The surface covered by the binder ran from the target's N-terminus across a patch of leucine and aromatic side chains to a pair of neighboring loops. The target was a GNAT family protein from Enterococcus, and the binder was a helical miniprotein of 65 residues. All structures and binding effects described here came from calculation rather than experiment.

Target sequence: MNISGNRILLRAIEKEDNNLLMTMLNDNEIGEKICGWSFPISSFNQNEWFEKFTNSLKDLKLIIEYENEAVGLIGATNIDLKNGNANIHVKLASKAPKRKGIAFESLNLFCNYLFNEFNLHLVYANILETNIESRGLFEKANFYQEGKSLDRIFKNGKYHNIVHYMKMKTNGE

Starting binder: MRYEDLSANDKLAFKIAAMIYTRRMYRIADGDSEGAIADAKRAFLKQFNTFPGPMKQLFRDEAAQ

In silico complex, binder last:
């Protein structure tokens, strides 16, 4: 099963995607949060049925396809199915076509899926303050800045702030 | 059949169904509105009904544990 829009397909990661994934991991613009999309080691769960899926139920990673070509990743981490929220990540490969709106359409498609099919209440993103491109993307997708954490990231010899963005499901939409 | 034997696409579909099922269980337990719980059931069945018979049985067996 796939999450499909007009131009964008969000699909399962296949083994043929390994070269794309390795290229994206080696990109010097990769935020540390993208590399940490793996599930944290979970504490005790409430329901044994999902114990073997605990790490897989808190993260979701999808390939972004544009014009039948894998061009990036979109996903969610720290998915909280009880409280209805998740941390969103989107990253295009350097080879992705520029200025086609791929990340914007993917973000809208994925957030709408999470709101409508998962019935999540809100989604959020944590973005380096200096990452103007990513901040612009999320603001354009109607995420709002809800706060900032000071000196959370040490990178290139200095401390950087994290800006916290959020978007809520609206009733009747 | 076993979860490990599923294709990447079927593993994704199974995972999404499990996530929707789990969210609905929490919404029932926390006393969410009847409309929200019904919407969650519809979303679950939409996903589950796409499964081949053996995959449906795998899901039922896992959910019964």
């Amino acid at each position: 099963m796939n999450i499909s829009g007009n131009r964008i397909l969000l699909r399962a990661i296949e083994k043929e995607d390994n070269n794309l994934l390795m290229t994206m991991l080696n990109d010097n613009e990769i935020g540390e949060k993208i590399c940490g999309w793996s599930f944290p080691i979970s504490s005790f769960n409430q329901n044994e049925w999902f114990e073997k899926f605990t790490n897989s139920l808190k993260d979701l990673k999808l390939i972004i396809e544009y014009e039948n070509e894998a061009v990036g990743l979109i996903g969610a981490t720290n998915i909280d199915l009880k409280n209805g929220n998740a941390n969103i990540h989107v990253k295009l490969a350097s080879k992705a076509p520029k200025r086609k709106g791929i990340a914007f359409e993917s973000l809208n498609l994925f957030c709408n899926y999470l709101f409508n099919e998962f019935n999540l209440h809100l989604v959020y993103a944590n973005i380096l303050e200096t990452n103007i491109e990513s901040r612009g993307l999320f603001e354009k997708a109607n995420f709002y800045q809800e706060g900032k954490s000071l000196d959370r990231i040490f990178k290139n010899g200095k401390y950087h702030n994290i800006v916290h963005y959020m978007k809520m499901k609206t009733n009747g939409e | 059949m076993r979860y490990e034997d599923l294709s990447a696409n079927d593993k994704l579909a199974f995972k999404i169904a499990a996530m929707i099922y789990t969210r609905r269980m929490y919404r029932i337990a926390d006393g969410d509105s009847e409309g929200a719980i019904a919407d969650a059931k519809r979303a679950f069945l939409k996903q589950f009904n796409t499964f081949p018979g053996p995959m449906k049985q795998l899901f039922r067996d896992e959910a019964a544990q």

The binder's first helix supplied most of the contacts, while its second lay against target E117. Each trial mutated the current lead, the best binder so far, and was compared with it.

## Trial 1: positions 13, 14 and 62

A13W, F14Y and E62F together increased predicted affinity. In the first helix, A13 had touched only target M1, whereas the broad indole of W13 also covered N2 and I3. Y14 kept the contact with target F53, and F62, in the third helix, brought a previously idle position against target F50 and F53. Added nonpolar burial may explain the gain, though no mutation was isolated. This variant became the current lead.

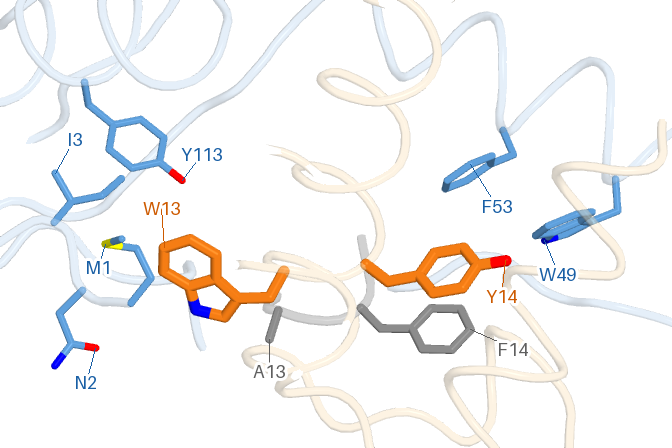
A13W and F14Y near target M1, N2, I3 and F53, with old side chains in gray, new ones in orange and target residues in blue. Dashes in these pictures mark polar contacts in a single prediction; the text counts only contacts that most of the models share.

## Trial 2: positions 12 and 43

L12F with A43D produced a large predicted loss. F12 kept the leucine's contacts with target A12 and L62 and added L60. On the second helix, however, D43 put a negative charge beside target E117, which alanine had only grazed. Repulsion was a plausible cause, although the bulkier ring may also have contributed.

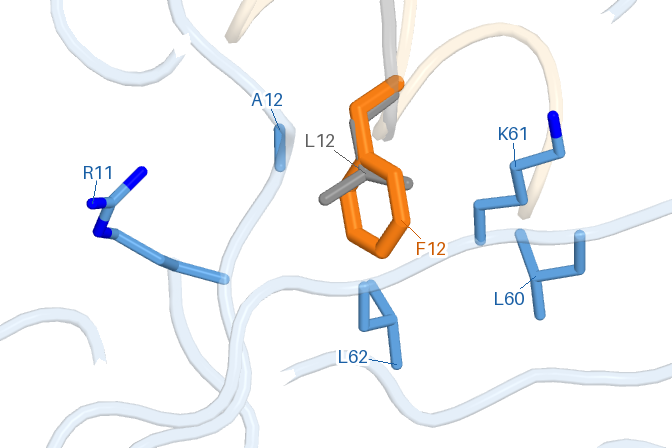
L12F beside target A12, L60 and L62.

## Trial 3: positions 14, 15 and 27

The calculation strongly disfavored Y14D, K15Y and R27A, and could not place the binder reliably. In the lead, Y14 had rested on target F53, K15 had hydrogen-bonded to the backbone of target S56 and D59, and R27 had brushed target N119. Losing both an aromatic contact and the lysine's amine could account for the result.

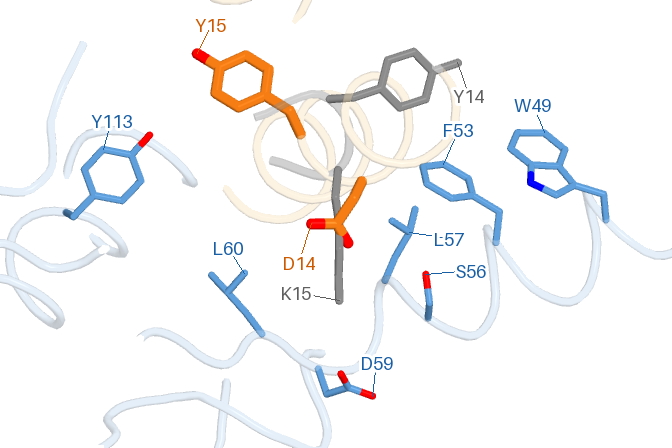
K15Y and Y14D overlaid on the lead's pose, near target F53, S56 and D59.

## Trial 4: positions 4, 9 and 19

Predicted affinity fell sharply with E4S, N9M and M19F, and no dependable pose emerged. E4 and N9 had been marginal to the interface, but M19 had nestled among target L57, L81 and F118. A rigid ring may have fitted poorly where flexible methionine had sat.

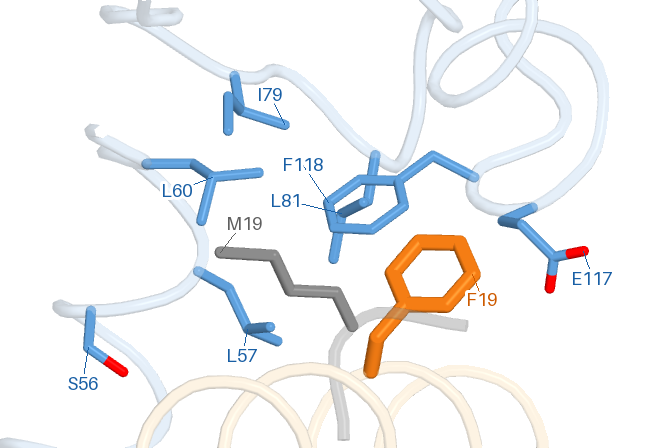
M19F among target L57, I79, L81 and F118.

## Trial 5: positions 2 and 18

R2F and A18Y were computed to be highly unfavorable, leaving the binding geometry uncertain. R2, in the opening loop, had made no lasting contact. A18 had sat against target F53 and L57, where a large, stiff tyrosine might have been hard to accommodate.

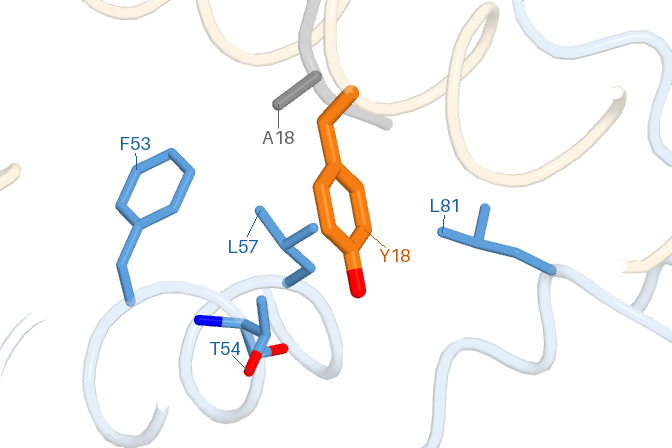
A18Y superimposed on the lead's pose, beside target F53 and L57.

## Trial 6: positions 13, 26 and 62

W13V, Y26D and F62L gave a large predicted loss and no trustworthy pose. W13 had covered the target's N-terminus, Y26 had lain on target L81 and K82, and F62 had met target F50 and F53. Each ring became something smaller, probably sacrificing buried surface, but their shares could not be separated.

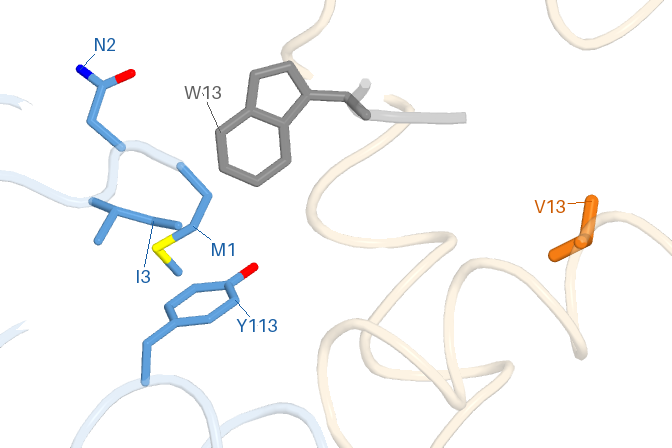
W13V laid onto the lead's pose, near target M1, N2 and I3.

## Trial 7: positions 9, 20 and 65

N9F, I20R and Q65W markedly decreased predicted affinity. F9 reached target M1, and W65 kept the glutamine's contact with target F50. R20 retained the isoleucine's packing on target E117 and F118, adding a salt bridge and a backbone hydrogen bond to E117. Meanwhile, W13 lost target N2 and I3, and R23 lost its bond to the target F118 backbone. The new interactions may have come at the expense of established ones.

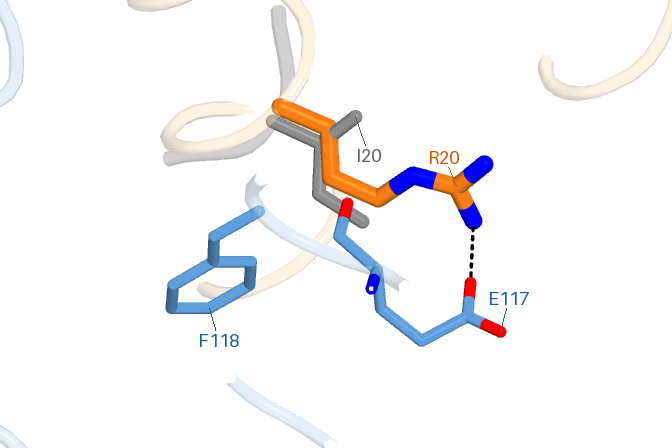
I20R next to target E117 and F118.

## Trial 8: positions 3, 18 and 22

Y3E, A18I and T22L were disfavored by the calculation. Y3, in the opening loop, had packed on target W49 and F53, but glutamate only skimmed W49. I18 scarcely reached target L57 and no longer met F53, while L22 kept the threonine's contact with target L81. Reduced coverage of the aromatic patch was a likely cost.

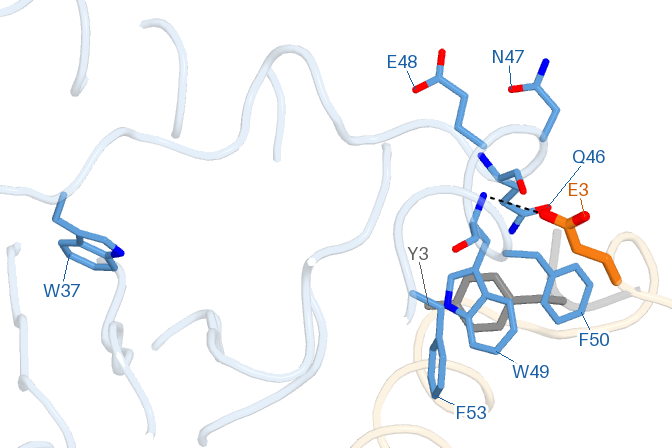
Y3E near target W49, F50 and F53.

## Trial 9: positions 20 and 23

Pairing I20R with R23Y brought a large predicted loss. R23 had hydrogen-bonded to the backbone of target L81, K82, F118 and N119, tying into both loops. Tyrosine, lacking arginine's fan of donors, merely rested on N119. R20 formed a salt bridge with target E117 but gave up the isoleucine's packing, and binder K46 lost its own bridge to E117.

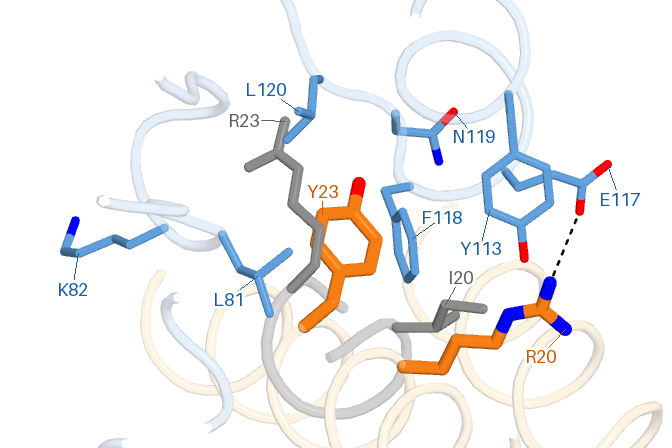
R23Y and I20R near target L81, K82, E117, F118 and N119.

## Trial 10: positions 4 and 27

Predicted affinity decreased with E4M and R27E. M4 lost the glutamate's faint contact with target W49, while E27 formed a hydrogen bond to target N119, which arginine had only brushed. These contacts did not explain the outcome.

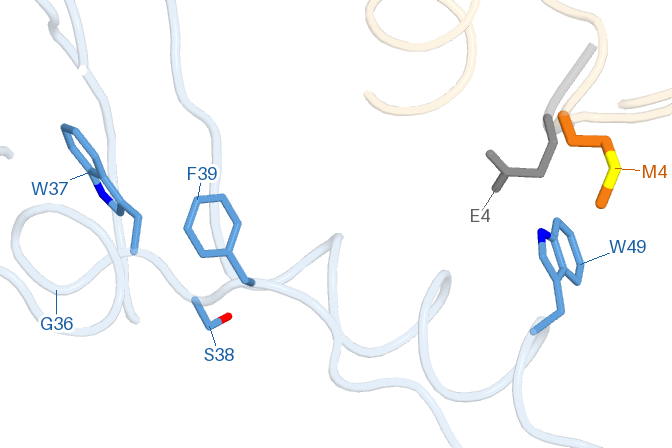
E4M near target W37, F39 and W49.

## Trial 11: positions 3 and 4

Y3E combined with E4R was strongly disfavored by the calculation. Neither loop residue held onto the target, and the binder shifted, losing contacts from A18 to target L57, K46 to target E117 and F62 to target F50. Together with trial 8, this suggested that Y3 helped to position the binder.

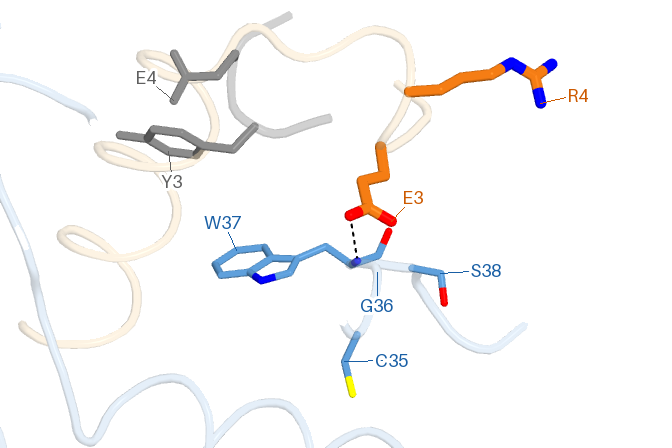
Y3E and E4R near target G36, W37 and S38, with the earlier binder laid onto the new pose.

## Trial 12: positions 4, 23 and 47

E4Q, R23M and Q47M were computed to be very unfavorable. Q4 remained peripheral, and M47 settled on target M1. M23 packed against target L81, F118 and L120, but could not donate the arginine's hydrogen bonds. As in trial 9, the K46 salt bridge also disappeared. Nonpolar packing seemed a poor substitute for satisfying the loops' backbone carbonyls.

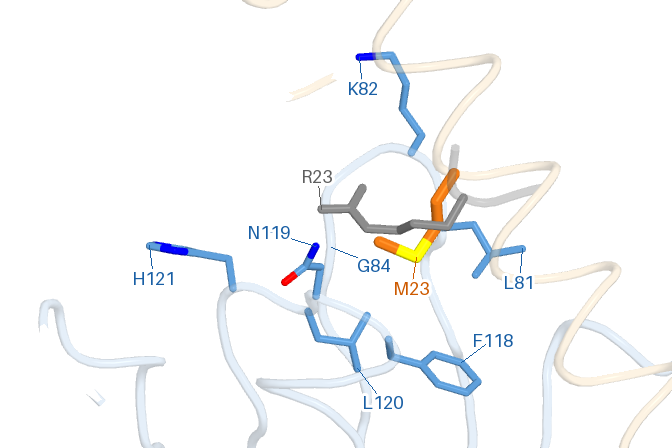
R23M among target L81, K82, F118, N119 and L120.

## Trial 13: positions 4 and 16

E4W and I16V left predicted affinity essentially unchanged, and the current lead was kept. W4 spread over target P40, S43, Q46 and W49, far beyond the glutamate's reach. V16 preserved the isoleucine's contacts with target Y113 and F118. Either both changes mattered little, or their effects canceled.

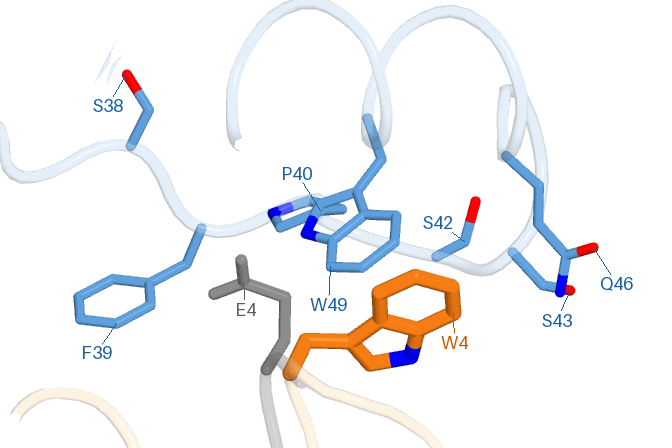
E4W beside target P40, S43, Q46 and W49.

## Trial 14: positions 39 and 47

D39H and Q47V, both in the second helix, were favored by the calculation. H39 lightly touched target N116 and N119, where aspartate had made no steady contact. V47, like the glutamine, only grazed target M1 and Y113. Such faint contacts explained little, though removing an acid in the vicinity of target E117 may have helped. The variant became the current lead.

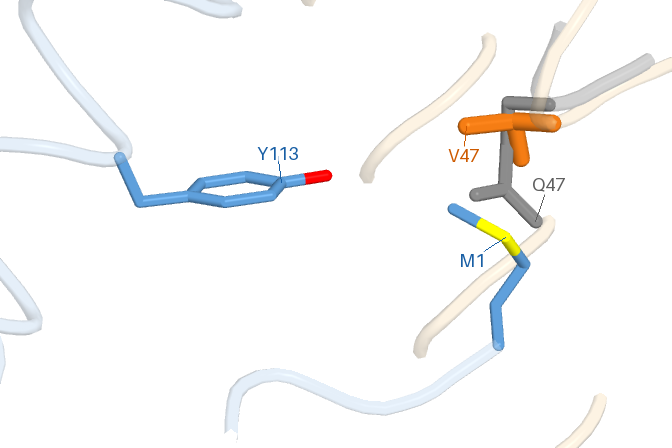
Q47V near target M1 and Y113.

## Trial 15: positions 18 and 62

A18M and F62E gave a predicted gain. M18 packed on target L57 but no longer on F53, and the restored E62 gave up target F50 and F53. Y14 also left F53, while Y3 traded its aromatic packing for a hydrogen bond to the target T54 backbone. Flexible methionine may have suited this spot better than tyrosine or isoleucine, and covering F53 proved dispensable in this setting. Both mutations were carried forward.

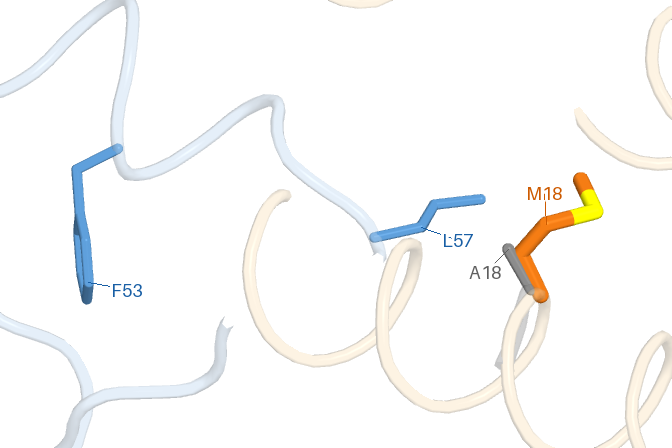
A18M beside target F53 and L57.

## Trial 16: positions 9 and 15

With N9D and K15L, predicted affinity dropped steeply. D9 stayed as marginal as the asparagine, near target A12 and E14, though it now carried the same charge as E14. L15 packed on target L57 but forfeited the lysine's hydrogen bonds to the backbone of target S56 and D59. Their loss was the likelier cause, consistent with trial 3.

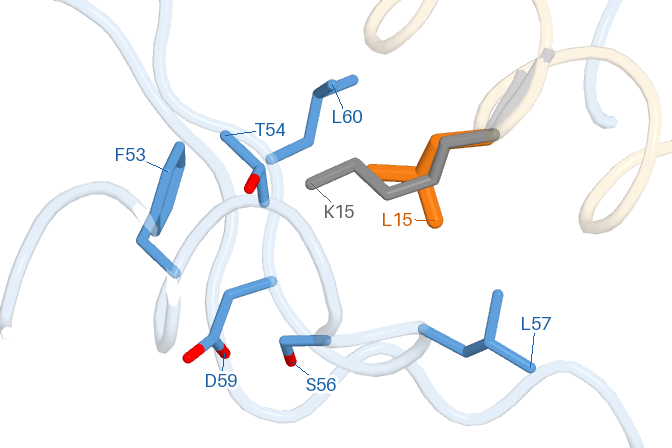
K15L near target S56, L57 and D59.

## Trial 17: positions 19 and 47

M19L and V47L resulted in a predicted loss. L19 still met target L57, L81 and F118, but missed I79, which methionine had reached. L47 packed more closely on target M1, while Y3 lost its bond to target T54. With trial 4, this suggested that position 19 suited a long, unbranched side chain.

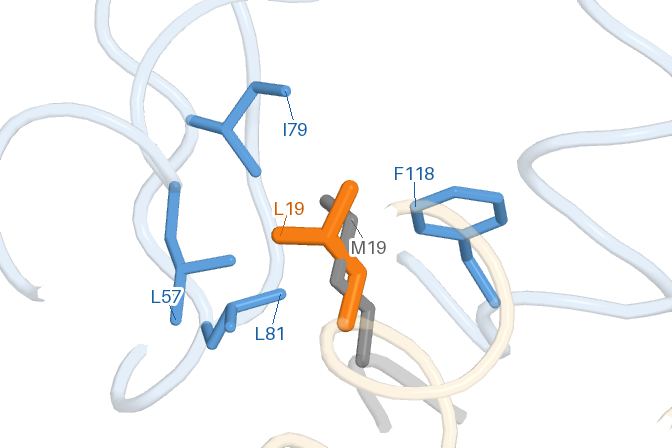
M19L among target L57, I79, L81 and F118.

## What the target wants

The best design came from trial 15 and carried A13W, F14Y, A18M, D39H and Q47V. Its modelled interface was confident, and its predicted affinity was far above that of the starting binder.

Final binder: MRYEDLSANDKLWYKIAMMIYTRRMYRIADGDSEGAIAHAKRAFLKVFNTFPGPMKQLFRDEAAQ

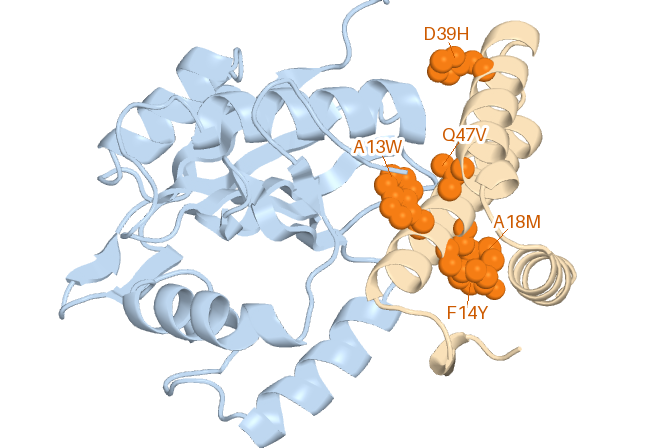
The final complex, with the target in pale blue, the binder in pale orange and side chains differing from the start as orange spheres.

Because mutations came in groups, preferences at single positions remained inferences. The predictions favored a first helix with a nonpolar core: M19 among target L57, I79, L81 and F118, supported by aliphatic residues at 16 and 20 and flexible M18 on target L57. Aromatic residues flanked it, with W13 over the target's N-terminus and Y26 on target L81 and K82.

They also favored long, basic hydrogen-bond donors facing the target's loop backbones, namely K15 at S56 and D59, and R23 at L81, K82, F118 and N119. Y3 bonded to target T54 and N55, and salt bridges joined D30 to target K82 and K46 to target E117.

The calculations argued against replacing K15 or R23 with nonpolar or aromatic residues, putting rings at 18 or 19, introducing arginine at 20, or placing an acid at 3 or beside target E117. Extra contacts alone did not ensure a predicted gain.